Antibody variants against a Haemophilus LysM protein

A tyrosine on a short helix sat in the middle of this binding site, offering a ring for packing and a hydroxyl for hydrogen bonding. An arginine lay one turn away, with a second helix and several loops nearby. The target was a LysM peptidoglycan-binding domain-containing protein from Haemophilus, possibly just one domain of it, and the binder was an antibody Fv.

Target sequence: MCIRDRNSSVNNINKNLKKEKNTQTNNQKNIIPLYHKVTKNQTLYAISREYNIPVNILLSLNPHLKNGKVITGQKIRLREK

Starting antibody: VH: EVQLVESGGGLVQPGGSLRLSCAASGLTVSDYLMRWVRQAPGKGLEWVSLIEPDGVTVYADSVKGRFIISRHNSKNILYLQMNSLRAEDTAVYFCARQHDITYMDVWGQGTAVTVSA VL: DIQLTQSPSFLSASVGDRVTITCRASQGILAILAWYQQKPGRAPKLLIYAADDLQSGVPSRFSGSGSGTVFTLTISSLQPEDFATYYCQQSYNYYLTFGQGTKLEIK

Computed backbone of the complex, before any changes:
């Protein structure tokens, strides 16, 4: 039993290091689409959490959300083009 | 008719525990962001905790690590488990339904908690 | 935390008077502000949401205005049943805060 059960074996450590790099790169570029379609009962807080985008940034990107209200099926802009 | 009714308040010693209940009728607790708000005697309103429809919970710093918000969806009840109680936790506790991110439109009448030796 | 400061903290006025209560936020919160009325021994009651929208069933003598950092609640003709404590509330983020309250007494 080695530290691998917490972090992986030596062979898996090398895979994990590469996986972490790829995950970081992908997270920065590929996770954030231009729009998110609001699901049932979803709050703007939940959208903020899903994409790690502060609510104030979401509100600035979506000025039509006067009071932060979102409606199921609505498209919420997540970033500049 | 939409109604929230709190219960489970009472007198408890410092360091003790108490579980508050908020029974809902006319609304489904798991469909809404739900909050606990408290008011110490003669003081203003203070937010305590929330639970989102997806089950994510958030706590005020003053209660984090001591209080646990939860719900029982089939019973349609919201809970607040209060552990390691302090005199400063003495208050009337309200549950409330938050409508989207802007306001709380349905409130219970509150249940009183007194933490005293 | 977004701090809300109400002024005045205490107000005494006569039936029929026009009353204005101010709420100032420590940062911009757009129009994500609500006003509540609370009578002794009772739960708060929502009056105004989204800074200026009147909740259903609330008398039209109540109105709200403002955006950004400064907001007002106005009672255009004070009635005996309006004595209460009034709170503003922001929910711009998860960490909801209330103003300290304005106690309104009717002469």
């Amino acid at each position: 039993m080695c530290i691998r059960d917490r972090n992986s074996s030596v062979n898996n450590i090398n895979k994990n290091l590469k996986k972490e790099k790829n995950t970081q790169t992908n997270n920065q570029k590929n996770i954030i689409p231009l729009y998110h379609k609001v699901t049932k009962n979803q709050t703007l807080y939940a959208i903020s959490r899903e994409y790690n985008i502060p609510v104030n940034i979401l509100l600035s990107l979506n000025p039509h959300l006067k009071n932060g209200k979102v409606i199921t099926g609505q498209k919420i802009r997540l970033r500049e083009k | 008719e939409v109604q929230l009714v709190e219960s489970g308040g009472g007198l408890v010693q410092p360091g003790g525990s108490l579980r508050l209940s908020c029974a809902a009728s006319g609304l489904t607790v798991s469909d809404y962001l739900m909050r606990w708000v408290r008011q110490a005697p003669g003081k203003g309103l203070e937010w305590v905790s929330l639970i989102e429809p997806d089950g994510v919970t958030v706590y005020a710093d003053s209660v984090k690590g001591r209080f646990i918000i939860s719900r029982h969806n089939s019973k349609n009840i919201l809970y607040l488990q209060m552990n390691s109680l302090r005199a400063e936790d003495t208050a009337v506790y309200f549950c409330a339904r938050q409508h989207d991110i802007t306001y709380m439109d349905v409130w219970g009448q509150g249940t009183a908690v007194t933490v005293s030796a | 935390d977004i701090q809300l400061t109400q002024s005045p903290s205490f107000l005494s006025a006569s039936v029929g008077d026009r009353v204005t209560i101010t709420c100032r936020a420590s940062q911009g919160i757009l129009a994500i502000l609500a006003w509540y009325q609370q009578k002794p021994g009772r739960a708060p009651k929502l009056l105004i949401y989204a800074a200026d929208d009147l909740q259903s069933g609330v008398p039209s003598r109540f109105s709200g205005s403002g955006s950004g950092t400064v907001f007002t609640l106005t009672i255009s003709s004070l009635q005996p049943e309006d004595f209460a404590t009034y709170y503003c509330q922001q929910s711009y983020n998860y960490y909801l805060t209330f103003g300290q309250g304005t106690k309104l007494e009717i002469k």

All structures and outcomes here were computed, so every statement about binding is a prediction drawn from a modeled interface. Numbering runs sequentially along each chain. Antibody residues are marked heavy or light, and unmarked residues, such as that central Tyr45, belong to the target. Each variant was compared with the parent sequence, the best design up to that point.

The first variant swapped heavy Ile101 to Leu, light Ala31 to Tyr and light Tyr94 to Trp. The isoleucine, in CDR-H3, had nestled against Leu44, Tyr45 and Gly68, and the alanine had grazed Lys66. The tyrosine, in CDR-L3, had packed on Tyr45 and hydrogen-bonded to Arg49. Predicted affinity decreased sharply, and no reliable pose emerged. Tryptophan lacks the tyrosine hydroxyl and leucine branches differently from isoleucine, so either could have disturbed the fit.

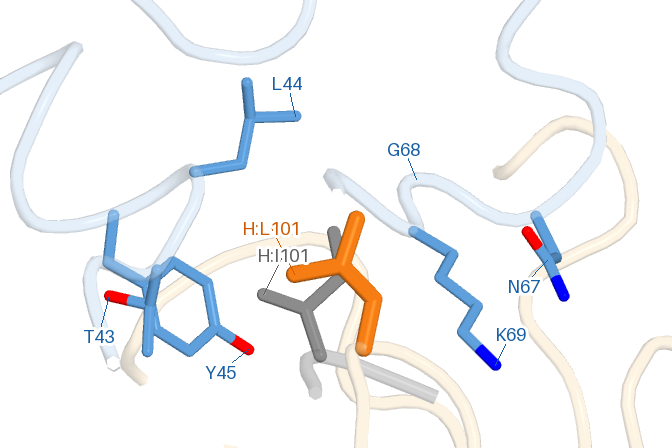
Heavy Ile101 to Leu overlaid on the parent pose near Leu44, Tyr45 and Gly68, with the old side chain gray, the new one orange and target residues blue. Each close-up shows one of several predicted models, with close polar atoms joined by dashes; some don't hold up in repeat predictions, and the text doesn't count them.

Next came heavy Pro53 to Arg, heavy Ile101 to Glu and light Tyr92 to Phe. The proline had rested on Asn41, the isoleucine on the patch around Tyr45, and the tyrosine on Asn56. This variant was expected to be a much weaker binder and could not be placed with confidence. Burying a charge against a largely nonpolar patch may have contributed.

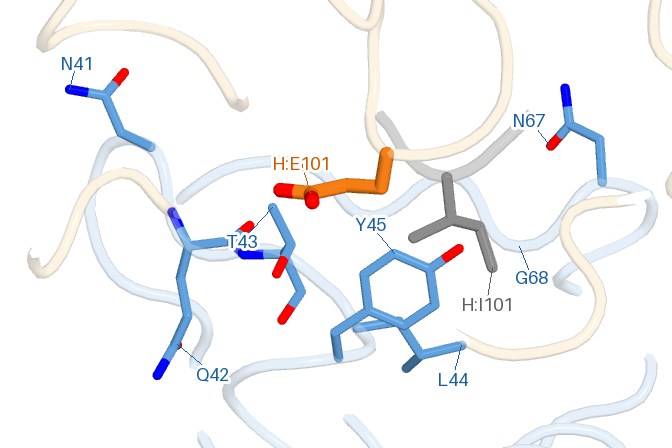
Heavy Ile101 to Glu overlaid on the parent pose beside Leu44, Tyr45 and Gly68.

Heavy Gln98 to Asn, light Leu30 to Tyr and light Tyr92 to Gly replaced residues that had, respectively, brushed Tyr45, packed on Leu59 and packed on Asn56. Predicted affinity was about the same, so the parent sequence stayed. In a shifted pose, light Tyr30 lay across Asn56, Leu59 and Ser60 and hydrogen-bonded to the Asn56 backbone. Light Gly92 only skimmed Val55, and heavy Asn98 had no lasting contact. Gains by the new ring may have offset losses from the shorter residues.

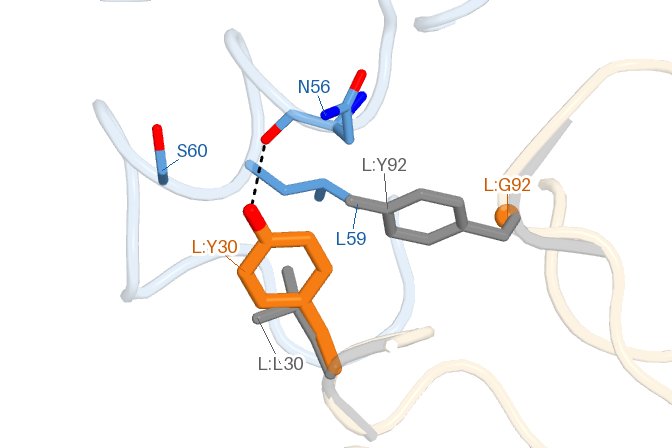
Light Leu30 to Tyr and light Tyr92 to Gly near Asn56, Leu59 and Ser60, with the parent overlaid on the new pose.

Another variant combined heavy Pro53 to Ala, heavy Asp54 to Tyr and heavy Thr102 to Leu. The proline had touched Asn41, the aspartate had formed a salt bridge with Arg49, and the threonine had leaned on Asn67. The variant was predicted to bind more weakly. Heavy Leu102 still met Asn67, but heavy Ala53 hardly reached Asn41 and heavy Tyr54 found no steady partner. Losing the salt bridge was a plausible cost.

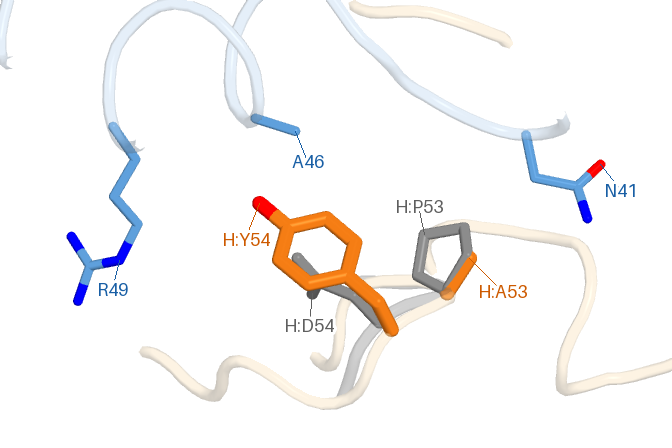
Heavy Asp54 to Tyr and heavy Pro53 to Ala, shown with Asn41, Ala46 and Arg49.

Heavy Glu52 to Asp was tried alone. This CDR-H2 glutamate had packed on Thr43 and Tyr45, hydrogen-bonded to Thr43 and formed a salt bridge with Arg49. Predicted affinity was far lower, with no dependable pose. Aspartate keeps the charge but is one methylene shorter, which suggests that the acid needed its full reach to serve both polar partners.

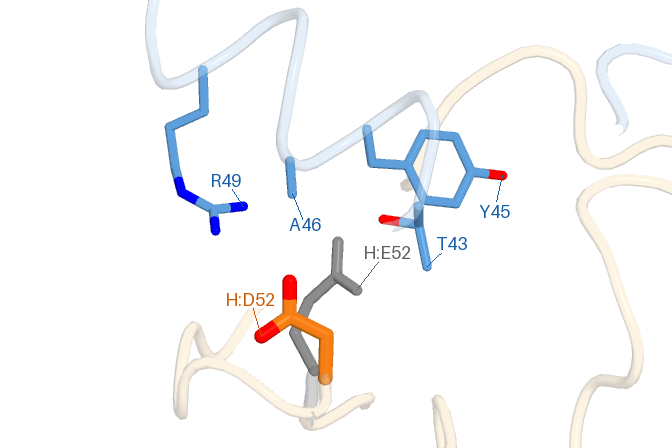
Heavy Glu52 to Asp overlaid on the parent pose among Thr43, Tyr45 and Arg49.

Heavy Leu33 to Ser, heavy Glu52 to Gln and light Tyr94 to Asp changed residues that had all packed on Tyr45, the latter two also bonding to Arg49. The variant was predicted to bind far more weakly, and its placement was uncertain. Glutamine keeps the length of glutamate without its charge, while serine and aspartate offer little nonpolar surface, so both pairing and packing may have suffered.

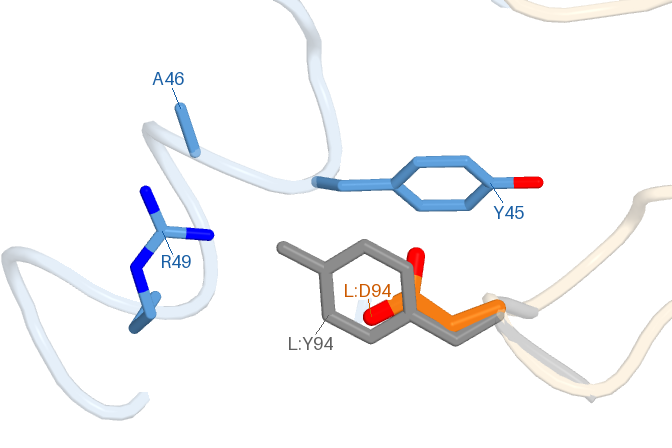
Light Tyr94 to Asp overlaid on the parent pose near Tyr45 and Arg49.

The next swaps were heavy Leu33 to Tyr, heavy Pro53 to Leu and light Tyr94 to Ile. The proline had contacted Asn41, while the others had flanked Tyr45. Predicted affinity decreased steeply, and modeling settled on no trustworthy complex. Isoleucine could not have supplied the hydrogen bond to Arg49, though the heavy swaps may also have mattered.

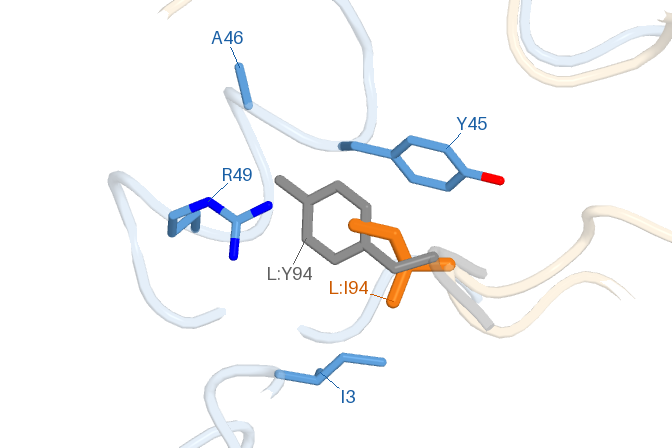
Light Tyr94 to Ile, shown with Ile3, Tyr45 and Arg49.

Heavy Leu33 to Phe, heavy Asp54 to Arg and heavy Thr102 to Lys altered contacts with Tyr45, Arg49 and Asn67, respectively. The result was expected to be a far weaker binder and lacked a convincing pose. Adding positive charge toward a lysine- and arginine-rich target, particularly in place of a partner for Arg49, could have caused repulsion.

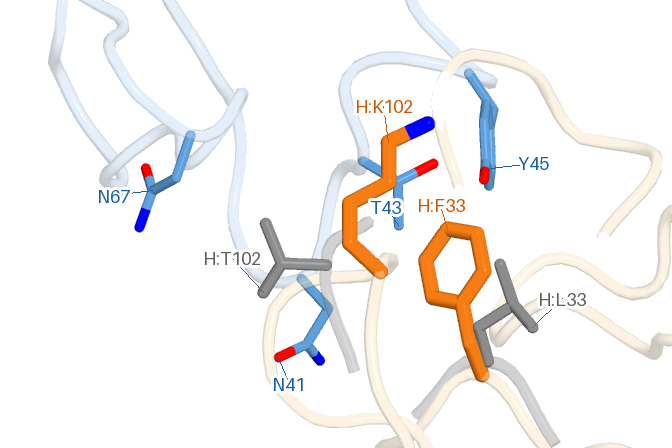
Heavy Thr102 to Lys and heavy Leu33 to Phe overlaid on the parent pose near Tyr45 and Asn67.

In CDR-L1, light Ile32, which had packed on Asn67, was swapped to Trp. Predicted affinity was much lower, and no pose could be trusted. The double ring may have been too large for the space beside that target loop.

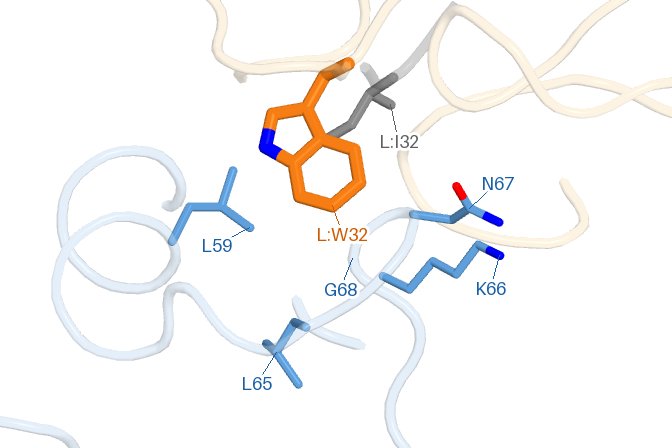
Light Ile32 to Trp, shown with Leu59, Lys66, Asn67 and Gly68.

Heavy Asp100 to Asn, heavy Ile101 to Phe and light Tyr92 to Phe followed. The aspartate had lain against Lys69, the isoleucine against Leu44, Tyr45 and Gly68, and the tyrosine against Asn56. The antibody was predicted to bind much more weakly, with its position unresolved. A ring may have crowded the isoleucine's niche, and a negative charge near Lys69 was also gone.

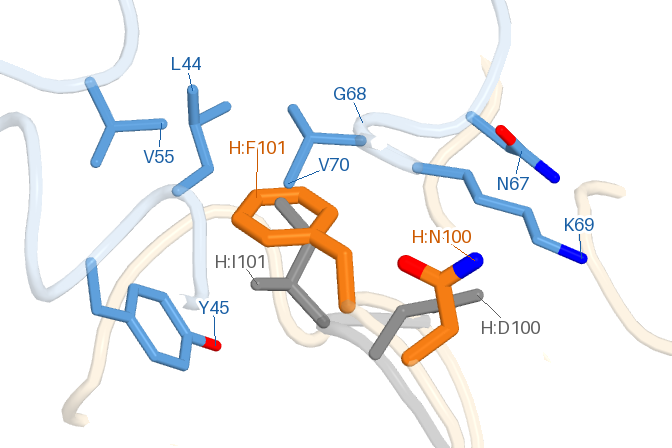
Heavy Ile101 to Phe and heavy Asp100 to Asn overlaid on the parent pose near Leu44, Tyr45 and Lys69.

Heavy Glu52 to Tyr came with light Tyr92 to Trp and light Tyr94 to His. The glutamate and light Tyr94 had both engaged Tyr45 and Arg49, while light Tyr92 had touched Asn56. Predicted affinity decreased greatly, leaving no credible pose. Replacing both of those partners of Arg49 probably disrupted its polar network.

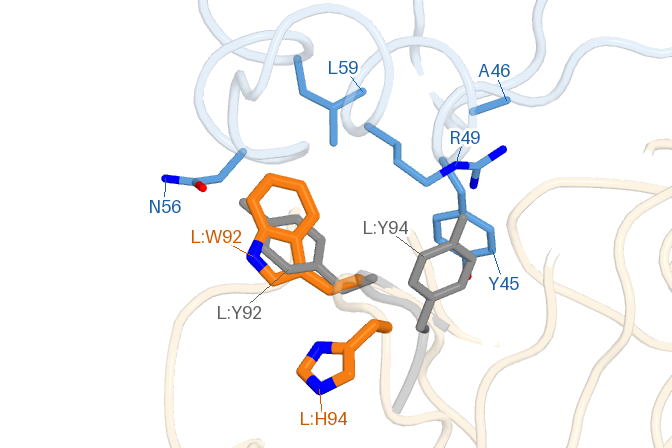
Light Tyr94 to His and light Tyr92 to Trp overlaid on the parent pose near Tyr45, Arg49 and Asn56.

On the light chain, Leu30 to Gln, Ser91 to Asn and Tyr94 to Leu were made together. The leucine had covered Leu59, the serine's backbone had hydrogen-bonded to Tyr45, and the tyrosine had linked Tyr45 and Arg49. Predicted affinity was far lower, with no well-defined complex. Every replacement of light Tyr94 had now accompanied a large predicted loss, implicating its ring and hydroxyl, although it was never changed alone.

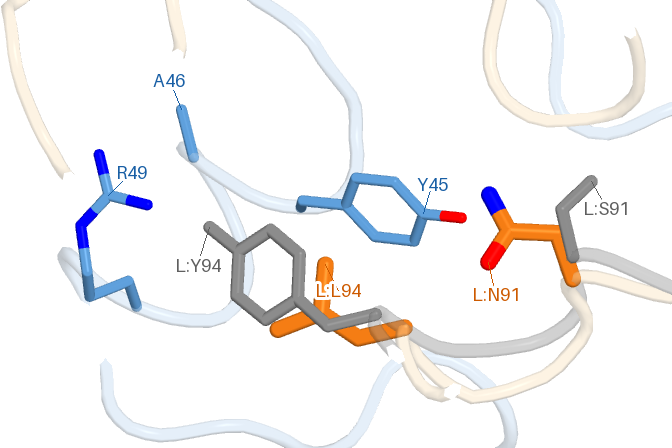
Light Tyr94 to Leu and light Ser91 to Asn overlaid on the parent pose near Tyr45 and Arg49.

Heavy Val56 to Tyr changed a CDR-H2 residue that had packed on Arg49. Predicted affinity increased greatly, and this variant became the parent sequence. The tyrosine also packed on Arg49, and the pose shifted so that heavy Gln98 and the backbone of heavy Ile101 hydrogen-bonded to Tyr45. Light Asn93 lost its backbone bond to Tyr45, and light Ala50 left Asn67. An aromatic face suits arginine's flat, charged end, which may explain the gain along with the new seating.

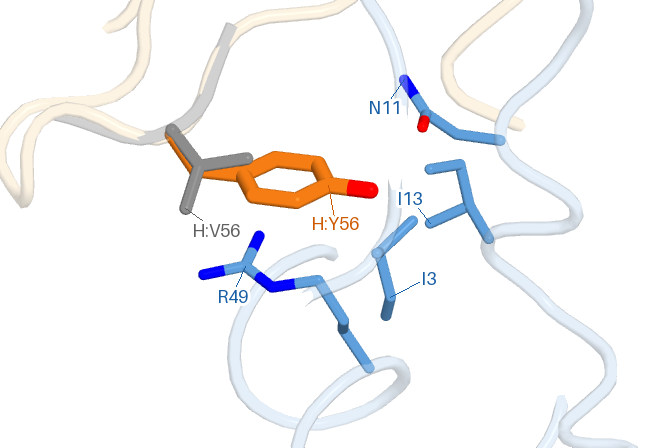
Heavy Val56 to Tyr near Ile3 and Arg49, with the parent overlaid on the new pose.

In this new parent, heavy Asp100 packed on Asn67 and Lys69, and it was swapped to Pro. The variant was expected to be a much weaker binder. Proline kept only the Lys69 contact as the pose moved. It may have constrained CDR-H3 awkwardly, besides removing a charge that complemented the lysine.

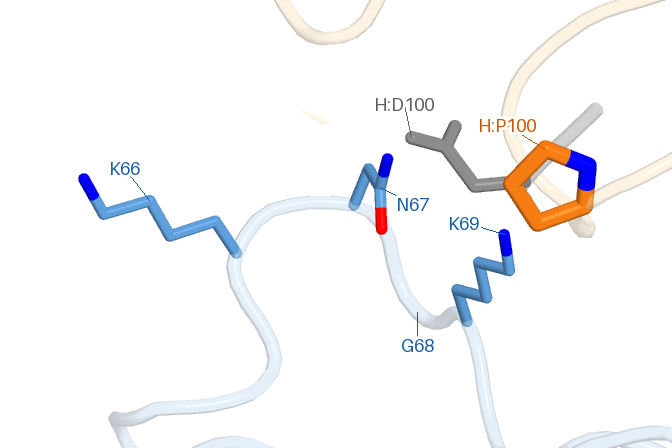
Heavy Asp100 to Pro, shown with Lys66, Asn67 and Lys69.

Heavy Tyr56 to Gly removed the ring lying on Arg49. Predicted affinity was far lower. Glycine made no persistent contact, and in the altered pose heavy Gln98 lost its bond to Tyr45 while heavy Glu52 no longer packed on Thr43. Together with the valine comparison, this suggested that broad coverage of Arg49 helped seat the heavy chain.

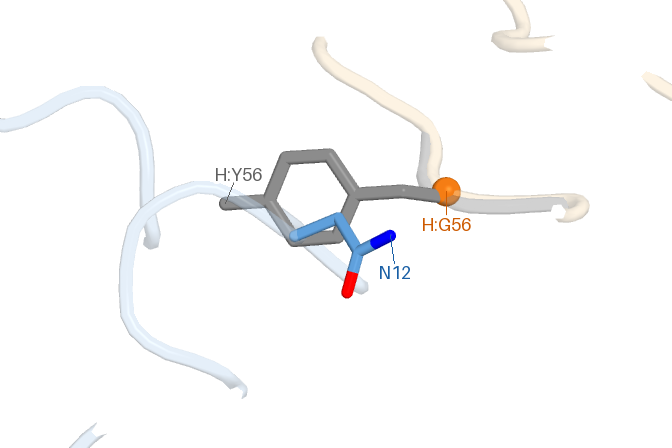
Heavy Tyr56 to Gly, shown with Asn12 and with the parent overlaid on the new pose.

Light Ser91, whose backbone hydrogen-bonded to Tyr45, was then swapped to Ile. This variant was predicted to bind far more weakly. The isoleucine packed on Tyr45, but the hydrogen bond disappeared and the pose shifted. A bulkier side chain may have pushed the backbone out of position, at a cost the added packing did not repay.

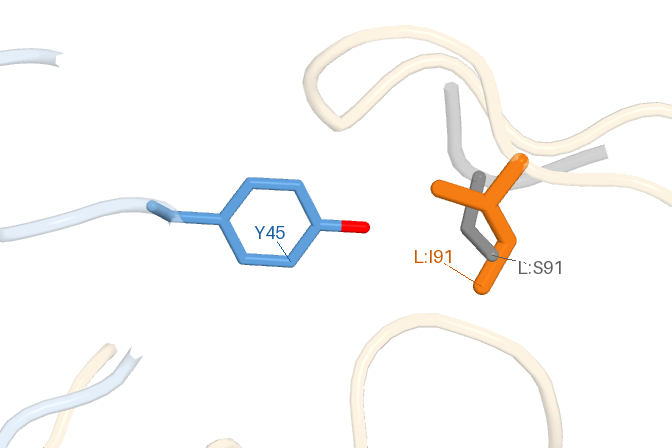
Light Ser91 to Ile beside Tyr45.

Light Ile32 to Phe replaced a residue that now only brushed Leu59. Predicted affinity was essentially unchanged, and the swap was not kept. The ring packed on Leu59 and Asn67, while light Asn93 regained its backbone bond to Tyr45 and heavy Ile101 lost its own. These changes may have canceled out. Phenylalanine apparently fitted where the larger tryptophan had not, though their parents differed.

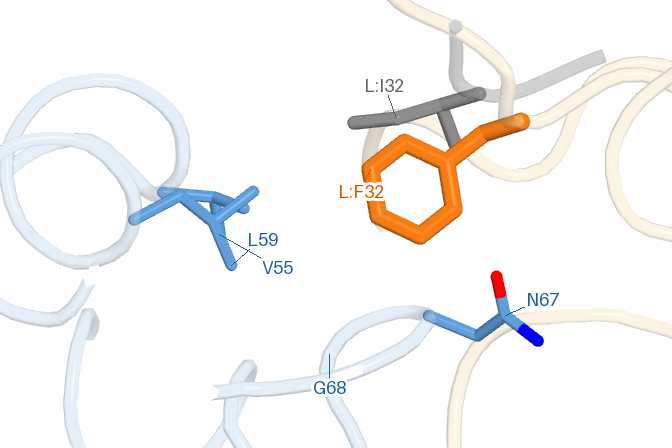
Light Ile32 to Phe, shown with Val55, Leu59 and Asn67.

Light Leu30 to Phe, light Ala31 to Leu and light Tyr92 to Leu were combined. The leucine had packed on Asn56, the alanine had lacked a steady contact, and the tyrosine had both packed on and hydrogen-bonded to Asn56. The variant was predicted to bind more tightly and became the parent sequence. Light Phe30 spanned Asn56 and Leu59, light Leu31 reached Lys66, and light Leu92 made only glancing contacts. With the pose adjusted, heavy Arg35 and the light Asn93 backbone gained hydrogen bonds to Tyr45. Broader CDR-L1 packing may have outweighed the lost Asn56 bond, but no swap could be credited alone.

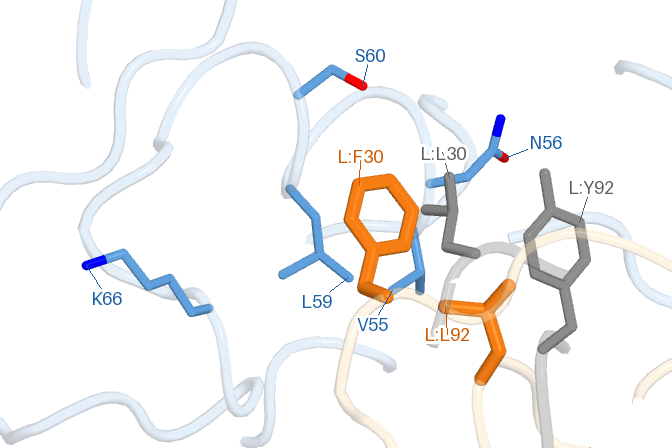
Light Leu30 to Phe and light Tyr92 to Leu, shown with Val55, Asn56, Leu59 and Lys66.

That variant was the best overall, carrying heavy Tyr56 with light Phe30, Leu31 and Leu92. Its interface was modeled with confidence, and its predicted affinity was far higher than that of the starting antibody.

Final antibody: VH: EVQLVESGGGLVQPGGSLRLSCAASGLTVSDYLMRWVRQAPGKGLEWVSLIEPDGYTVYADSVKGRFIISRHNSKNILYLQMNSLRAEDTAVYFCARQHDITYMDVWGQGTAVTVSA VL: DIQLTQSPSFLSASVGDRVTITCRASQGIFLILAWYQQKPGRAPKLLIYAADDLQSGVPSRFSGSGSGTVFTLTISSLQPEDFATYYCQQSLNYYLTFGQGTKLEIK

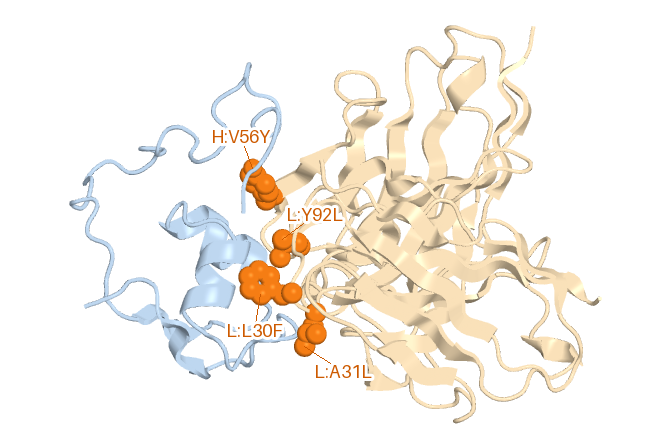
The whole final complex, with the target pale blue, the antibody pale orange and side chains that differ from the start as orange spheres.

Taken together, the predictions favored an interface built around Tyr45 and Arg49. Tyr45 was best surrounded by heavy Leu33, heavy Ile101 and light Tyr94, with hydrogen bonds from heavy Arg35, heavy Gln98 and the CDR-L3 backbone, where light position 91 stayed small. Arg49 was best served by a full-length glutamate at heavy 52, an aspartate at heavy 54, an aromatic ring at heavy 56 and the hydroxyl of light Tyr94. Heavy Asp100 suited the loop around Lys69, and there was room for larger nonpolar residues at light 30 and 31, toward Leu59 and Lys66.

The predictions argued most directly against shortening heavy Glu52 and against glycine at heavy 56, proline at heavy 100, isoleucine at light 91 and tryptophan at light 32. Combined swaps also cautioned, less conclusively, against adding positive charge or replacing heavy Leu33, heavy Ile101 or light Tyr94.